# A helical minibinder against a fungal DUF659 domain

Our target was a DUF659 domain-containing protein from the Glomeromycetes, and the sequence we'll look at may be just one domain of it.

Target: MYLPQIFENHLTQLKLMFESKPVAITMDETTDDCARSVVNTLFHFRTNTKLVSVDFLIQVNNSTIGSTLLTILTKYNIPFSLPRLFISDSAAYMKKCFHEVLKPVMPQLIHAPCCAHILNLIG

The site lay across the target's strands, including A24, H44, F45, L85, I87 and I110. Loops contributed K21, P22, R46, R84 and Q108, and a helix supplied I118. Facing it was a 65-residue minibinder, which made contact mainly through helices 3 and 4.

Starting binder: MSVSEIVAELVSIFENDEDEGKKALESSEFSDEELVDGLTEYYNKTTSKKEKSIVIKILMPILLS

A model of the two together, with the target as the first chain:
Amino acid sequence: MYLPQIFENHLTQLKLMFESKPVAITMDETTDDCARSVVNTLFHFRTNTKLVSVDFLIQVNNSTIGSTLLTILTKYNIPFSLPRLFISDSAAYMKKCFHEVLKPVMPQLIHAPCCAHILNLIG
Amino acid sequence: MSVSEIVAELVSIFENDEDEGKKALESSEFSDEELVDGLTEYYNKTTSKKEKSIVIKILMPILLS
């Protein structure tokens, strides 16, 4: 099985890369050329940064963004105890997603709204 | 010193001099995992918005670099 074996190896490598590590998560929403909302999800630990999912959403709100992230975590078997930092812009729906969807099931999670000052200090 | 004591010291150092805080962080004997756990606990315990912002400033380089 060529494609299933390559896909399984990729999943295993991602799981090993972030296994038992505290994870920072970036979610970035953009609109594609067809006016669809595209959500990119990245996992970070130290120098390891991976685009783990690209999701096309009909509606982007606190509920759909939150369920998207929870689905990604389940797909990669990331325990809800491992995410520590949720990085997004300061949009109201991102703040609502954090407070209403993510924080209740990941009490250790900290929201870092992405602003120019925070990114410049990192960069 | 415990990880919680080191984290409280890191927050204090970063508040006064960010460059000294980065040096102290780099020289810490605790693992990244231990520091992140301690910083998360500190973030959740403090009522100071300034300290919460400092904790995020410390967490970012540990997790994203």

All the structures and outcomes here were computed, so take them as plausible but untested predictions. In each round, a script made replacements in the best design so far, which I'll call the parent.

## Helix 4 and the acids of helix 3

Let's begin with E18->D and L59->W. Binder E18 had no lasting contact, and L59 only grazed target I110. With these replacements, the binder was predicted to bind much less strongly. It found no reliable placement on the target. Tryptophan may have been too bulky, though we can't separate its effect from the aspartate's.

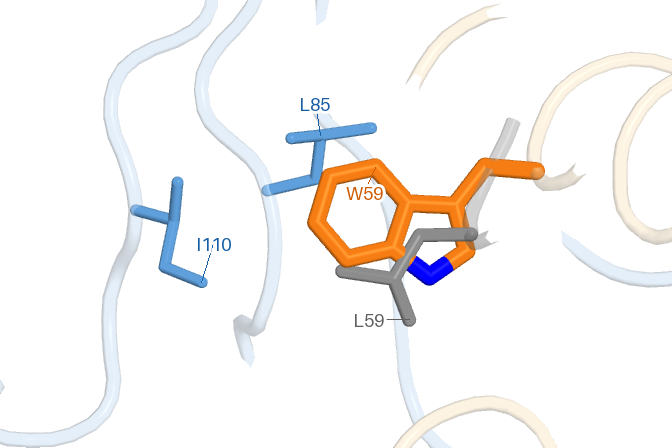
L59->W with target L85 and I110; in the close-ups, old side chains are gray, new ones orange and target residues blue. The close-ups each come from a single predicted structure, whose polar contacts are dashed; some don't hold up in repeat predictions, and the text doesn't count them.

Round two brought D32->Q and D37->Y. Binder D32 lay against target F45 and formed a salt bridge with R46, while D37 formed one with target R84. In the modelling, the pair appeared to compromise binding. The binder sat differently, and neither new residue held a contact. Losing the negative charges opposite those arginines was the likely cost.

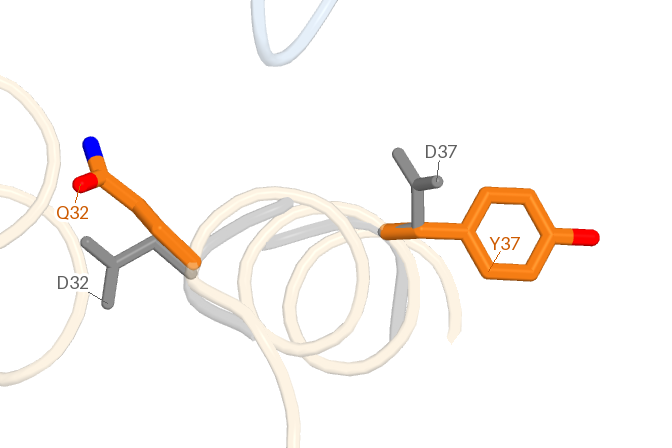
D32->Q and D37->Y, with the old binder laid onto the new pose and no target residue near enough to draw.

Next came D37->Q and L63->D. Besides D37's bridge to target R84, this involved binder L63, which nestled against target P22, A24 and L85 and shared a backbone hydrogen bond with R46. Afterward, predicted affinity showed a large loss relative to the parent, and the binding mode was uncertain. Burying a charge among nonpolar side chains is expensive, and removing the bridge probably added to that.

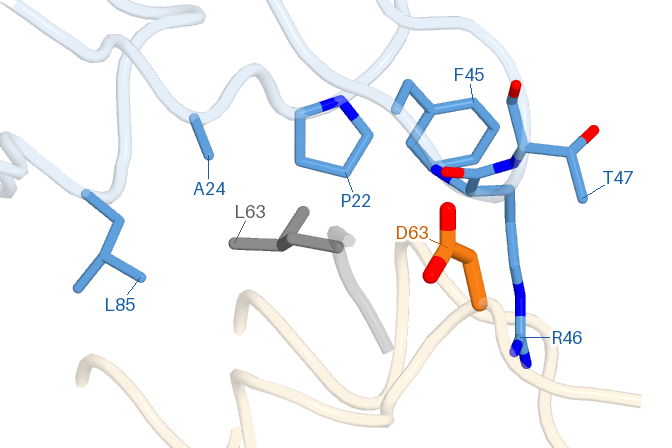
L63->D laid onto the earlier design's pose, with target P22, A24, R46 and L85.

Round four tried L59->I and M60->L. Binder L59 brushed target I110, and M60 rested on target L85, I87 and I122. When these went into the parent, modelled binding declined sharply, leaving no trustworthy arrangement. Both replacements kept the hydrophobic character, so shape may have mattered: methionine is slender and flexible, while leucine branches.

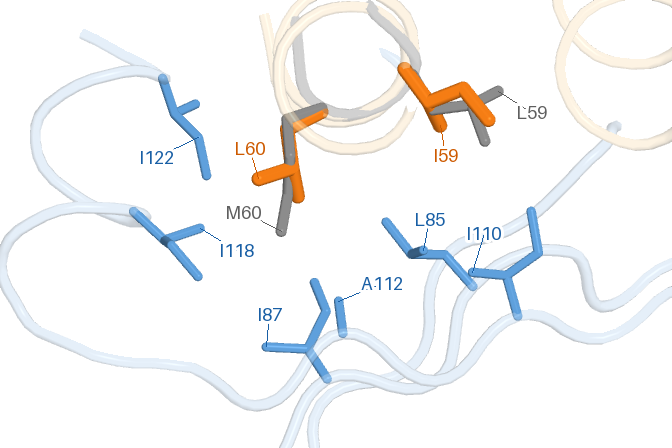
M60->L and L59->I with target L85, I87, I110 and I122.

In round five, M60->L was paired with I56->A. Binder I56 touched target I110, alongside M60's patch around L85 and I87. This variant probably bound far worse, by prediction, and could not be placed with confidence. Alanine would have less reach toward I110. Leucine at 60 was a shared suspect with the previous round, though never tested alone.

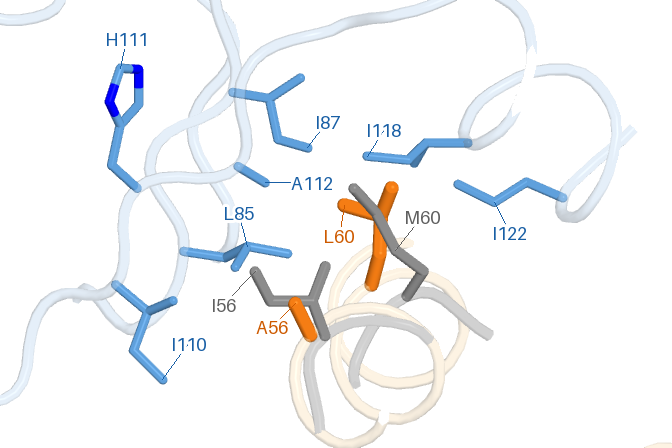
M60->L and I56->A laid onto the earlier design's pose, with target L85, I87, I110 and A112.

Then we had E18->D, at a position free of steady contacts, and D32->E, at the acid facing target F45 and R46. So edited, the binder was expected to bind far less strongly, and its position was unresolved. Notice that both charges were preserved. The longer acid may have fitted poorly, or aspartate may have unsettled helix 2; no contacts settled the question.

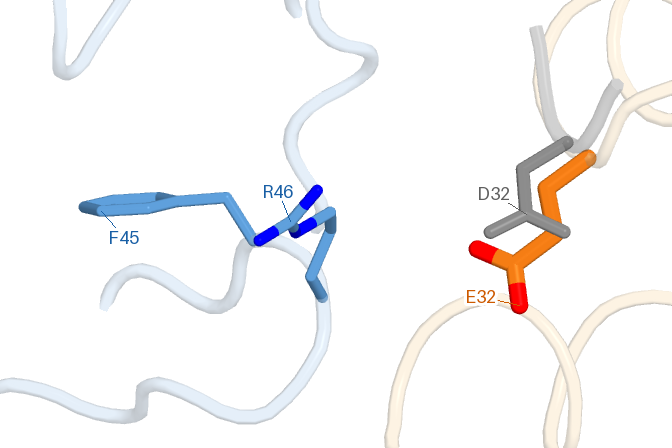
D32->E with target F45 and R46.

## The hydrophobic patch and its rim

Round seven combined E33->L and M60->Q. Binder E33 bridged to target K21 and leaned on P22, while M60 covered target L85, I87 and I122. These appeared to weaken predicted binding. L33 kept P22 but lost the bridge, and Q60 merely skimmed target C115, although binder L64 picked up target I118. Giving up both a charge pair and hydrophobic cover probably explained the drop.

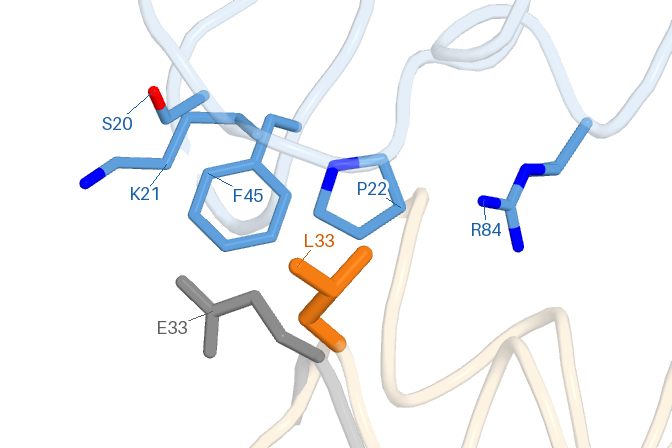
E33->L with target K21, P22 and F45.

The eighth round made G38->S and L64->F. Binder G38 had no steady contact, and L64 sat against target H44 and I87. The result was a large loss in computed affinity, with no dependable complex. Perhaps the ring fitted badly in this parent, but the serine could also have contributed.

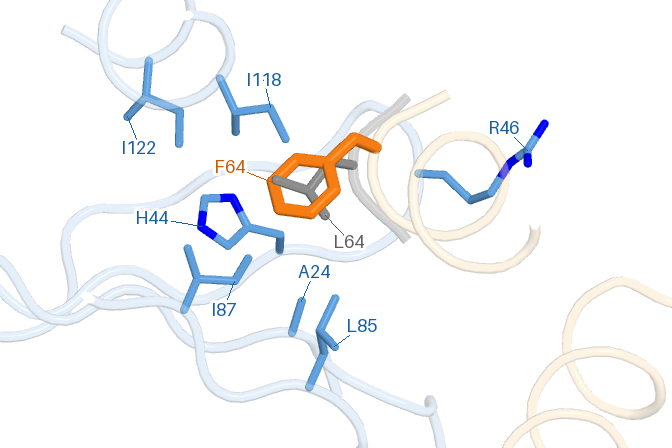
L64->F with target A24, H44, L85 and I87.

Round nine put L64->F, beside target H44 and I87, together with D32->S, opposite target F45 and R46. With these in the parent, predicted binding declined steeply, and the binder had no settled position. Serine could not supply the salt bridge, so again the phenylalanine wasn't the only possible cause.

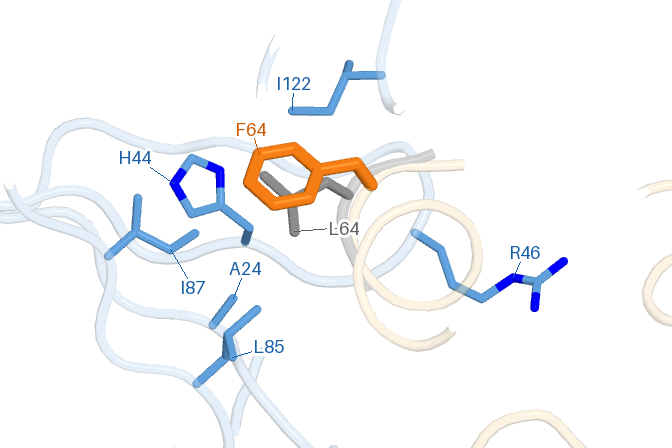
L64->F with target H44, R46, I87 and I122.

Now consider E15->D and N44->Q. Binder E15 made no lasting contact, and N44 just brushed target K103, P107 and Q108. The modelled variant probably bound better, and it became the parent. Q44 hydrogen-bonded to target K103 and the backbone of Q108, though binder D32 slipped off target F45. D15 still touched nothing consistently. Glutamine's extra reach was the likelier explanation, although the replacements weren't separated.

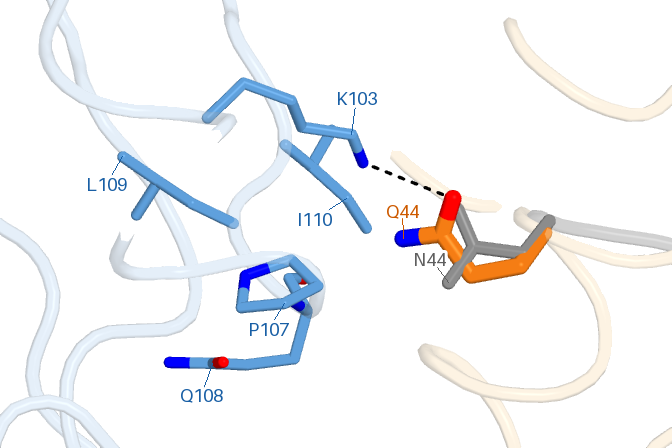
N44->Q with target K103, P107 and Q108.

From that parent came T40->V and L64->F. Binder T40 touched target Q108, and L64 touched target H44 and I87. Edited this way, the binder was predicted to bind much less strongly. Yet V40 added target R84 and I110, and F64 added A24 and I122. Elsewhere, binder E33 lost its bridge to target K21, D32 stopped lying against target R46, and Q44 traded target K103 for the backbone of P107. The new packing may have come at the expense of the polar rim.

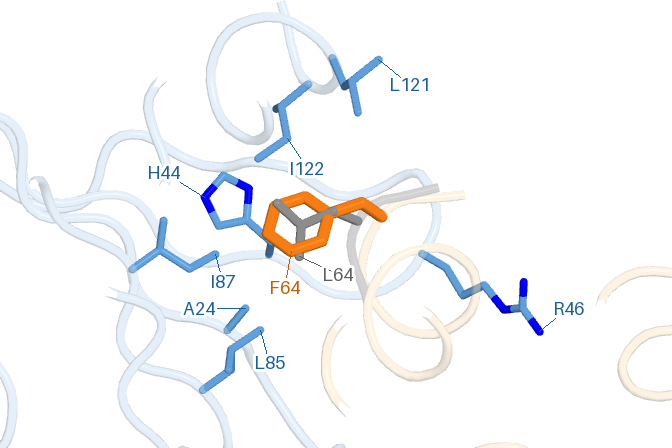
L64->F with target A24, H44, I87 and I122.

Round twelve paired T40->V, at the contact with target Q108, with L63->F, where leucine met target P22, A24, L85 and the backbone of R46. In the calculations, this appeared to boost binding, and both replacements were carried forward. V40 again reached target R84 and I110. F63 kept leucine's contacts and spread onto target V23, H44, F45 and R84, while binder I62 gained a backbone-to-backbone hydrogen bond with target R46.

There were costs: binder L64 left target I87, and Q44 exchanged its earlier hydrogen bonds for one to the backbone of target P107. Still, with V40 common to both rounds, the comparison suggested that an aromatic ring suited position 63 much better than 64.

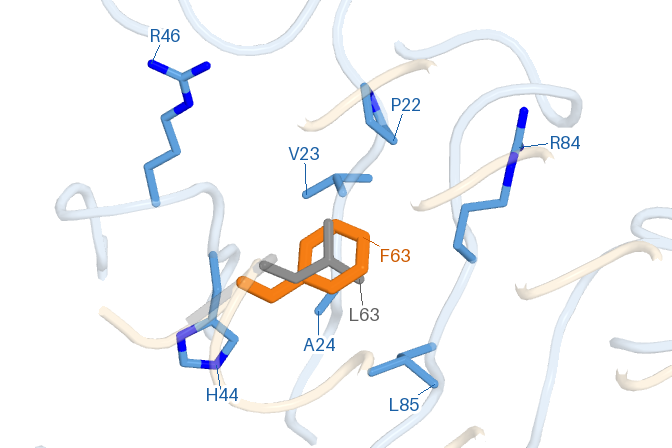
L63->F with target P22, V23, A24, H44 and L85.

Next were E33->D and F63->N. Binder E33 engaged target K21 and P22, and F63 filled the hollow around target A24, H44 and L85. After these replacements, predicted affinity fell far below the parent's, and no convincing complex emerged. A small polar amide would leave much of that hollow empty, and the shorter acid might have struggled to reach K21.

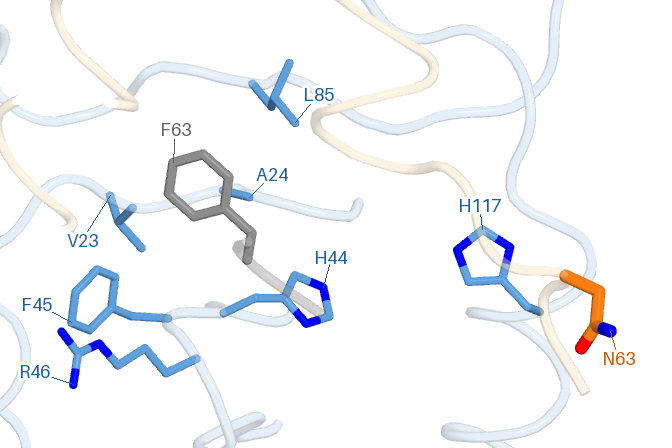
F63->N laid onto the earlier design's pose, with target V23, A24, H44 and L85.

Round fourteen introduced E33->V and Y43->V. Binder E33 paired with target K21 and touched P22, while Y43 lay on target I110. When the valines went in, modelled binding declined. They retained P22 and I110, respectively, but the bridge was gone and binder S65 no longer rested against target R46. As with leucine at 33, hydrophobic contact apparently did not make up for the charge, though shrinking residue 43 may also have hurt.

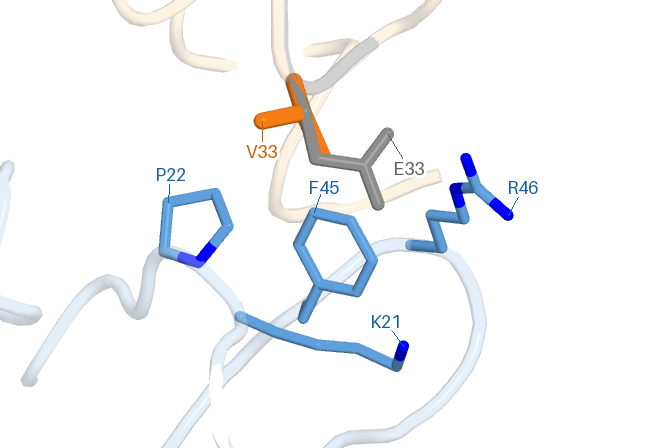
E33->V with target K21 and P22.

## The end of helix 4 and the surface around I110

Then came Y43->W, at the contact with target I110, and L64->F, where leucine now touched only target H44. This variant probably bound about equally, in the prediction, and the parent stayed. W43 kept I110, and F64 reached both H44 and I87. Binder F63 gained a backbone hydrogen bond with target F45, while S65 lost its packing against target R46. So phenylalanine at 64 could be tolerated, perhaps depending on its neighbours, or perhaps offset by W43.

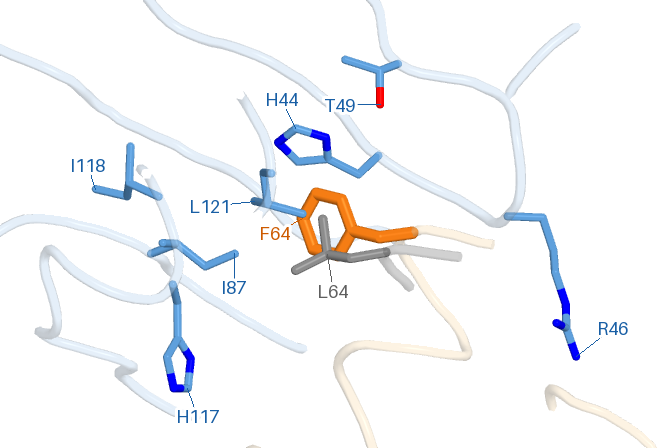
L64->F with target H44, R46 and I87.

Round sixteen made L64->W and S65->E. Binder L64 touched target H44, and S65 lay against target R46, hydrogen-bonded backbone to backbone. With these replacements, the binder was expected to bind far less strongly. Even so, W64 hydrogen-bonded to H44 and spread over target A24, L85, I87 and I122, and E65 added a salt bridge with R46. The contacts didn't explain the loss; strain from fitting so large a ring is only a guess.

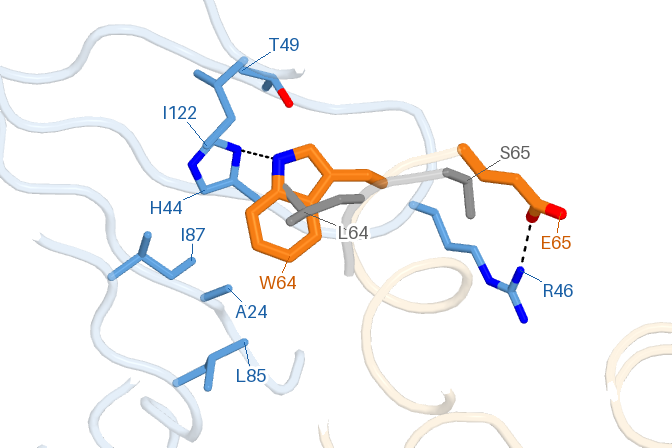
L64->W and S65->E with target A24, H44, R46, L85 and I87.

Next, take S27->A in helix 2 and P61->E in helix 4. Neither binder residue had a steady target contact. The pair appeared to boost computed binding, and this became the parent. A27 stayed out of contact and E61 only grazed target R46, while binder S65 lost its backbone bond and packing with that arginine. Contacts offered little explanation. Alanine favors helices and proline interrupts their hydrogen bonding, so a steadier binder was a reasonable inference.

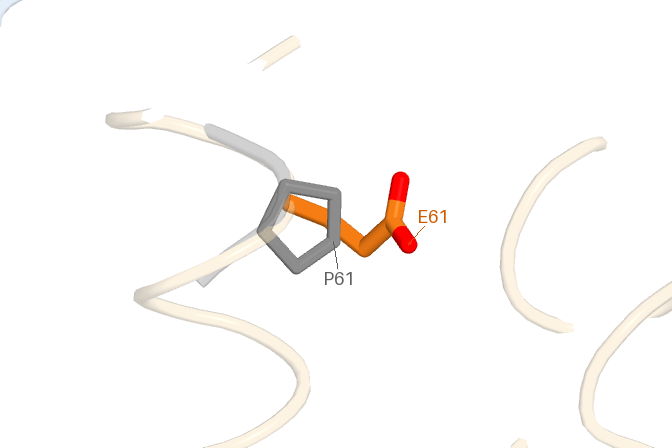
P61->E, with no target residue close enough to be drawn.

Round eighteen tried V36->F and Y43->R. Binder V36 fitted against target P22 and R84, and Y43 against target I110. Afterward, the binder showed a large loss in predicted affinity. F36 exchanged P22 for I110, which R43 scarcely reached. Despite some new contacts along helix 4, binder D37 lost its bridge to target R84, V40 also left R84, and D32 left target F45. The bulky ring may have displaced helix 3, and arginine was probably a poor partner for isoleucine.

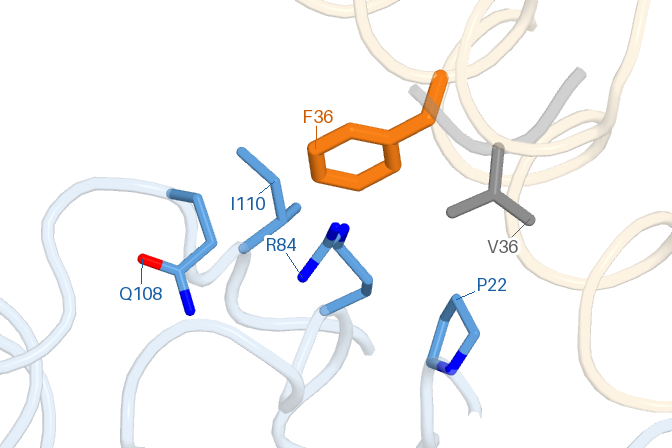
V36->F with target P22, R84, Q108 and I110.

Round nineteen brought L59->R and M60->F. In this parent, binder L59 rested on target L85, and M60 lightly touched target L85, A112 and I118. The variant probably bound far worse, according to the prediction, with no reliable placement. A charge beside L85 and a rigid ring in place of methionine were both plausible causes.

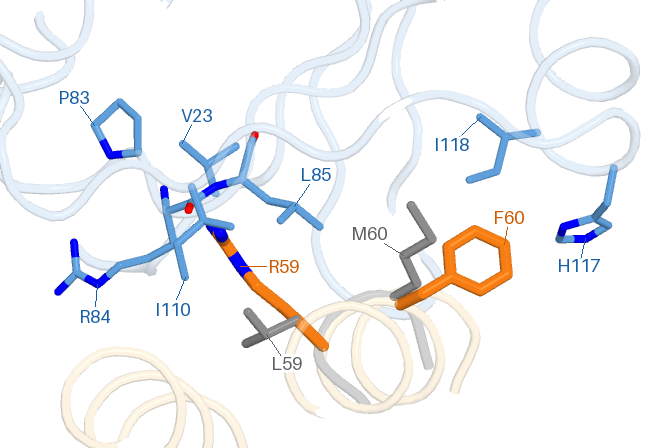
M60->F and L59->R laid onto the earlier design's pose, with target R84, L85, I110 and I118.

## The whole interface

The best design overall was the one from round seventeen, carrying E15->D, S27->A, T40->V, N44->Q, P61->E and L63->F. It was predicted to bind far better than the start, with a confidently modelled interface.

Final binder: MSVSEIVAELVSIFDNDEDEGKKALEASEFSDEELVDGLVEYYQKTTSKKEKSIVIKILMEIFLS

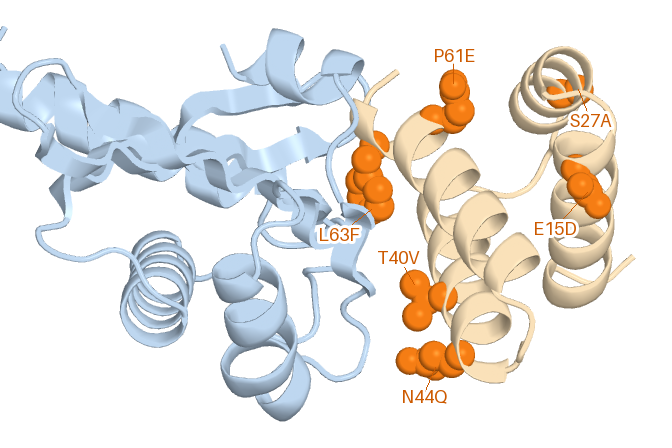
The final complex, with the target pale blue, the binder pale orange and side chains that differ from the start as orange spheres.

So what does this target want? Remembering that replacements always came in pairs, the predictions favored phenylalanine at binder position 63, filling the hollow around target P22, A24, H44 and L85, with the backbone of binder residues 62 and 63 bonded to target R46. Around it they favored hydrophobic side chains of moderate size: binder V36, V40, I56, L59, M60 and L64. An aromatic residue at binder position 43 suited target I110.

At the rim, they favored binder D32, E33 and D37 opposite target R46, K21 and R84, and glutamine at binder position 44 reaching the target's P107 loop. Away from the main contacts, they favored the helix-friendly pair A27 and E61.

The predictions argued against removing or resizing those acids, putting small polar residues at 63, replacing M60, or adding positive charge at 43 or 59. Large rings at 36, 59 and 64 came with losses or, at best, no gain, even where they touched more of the target.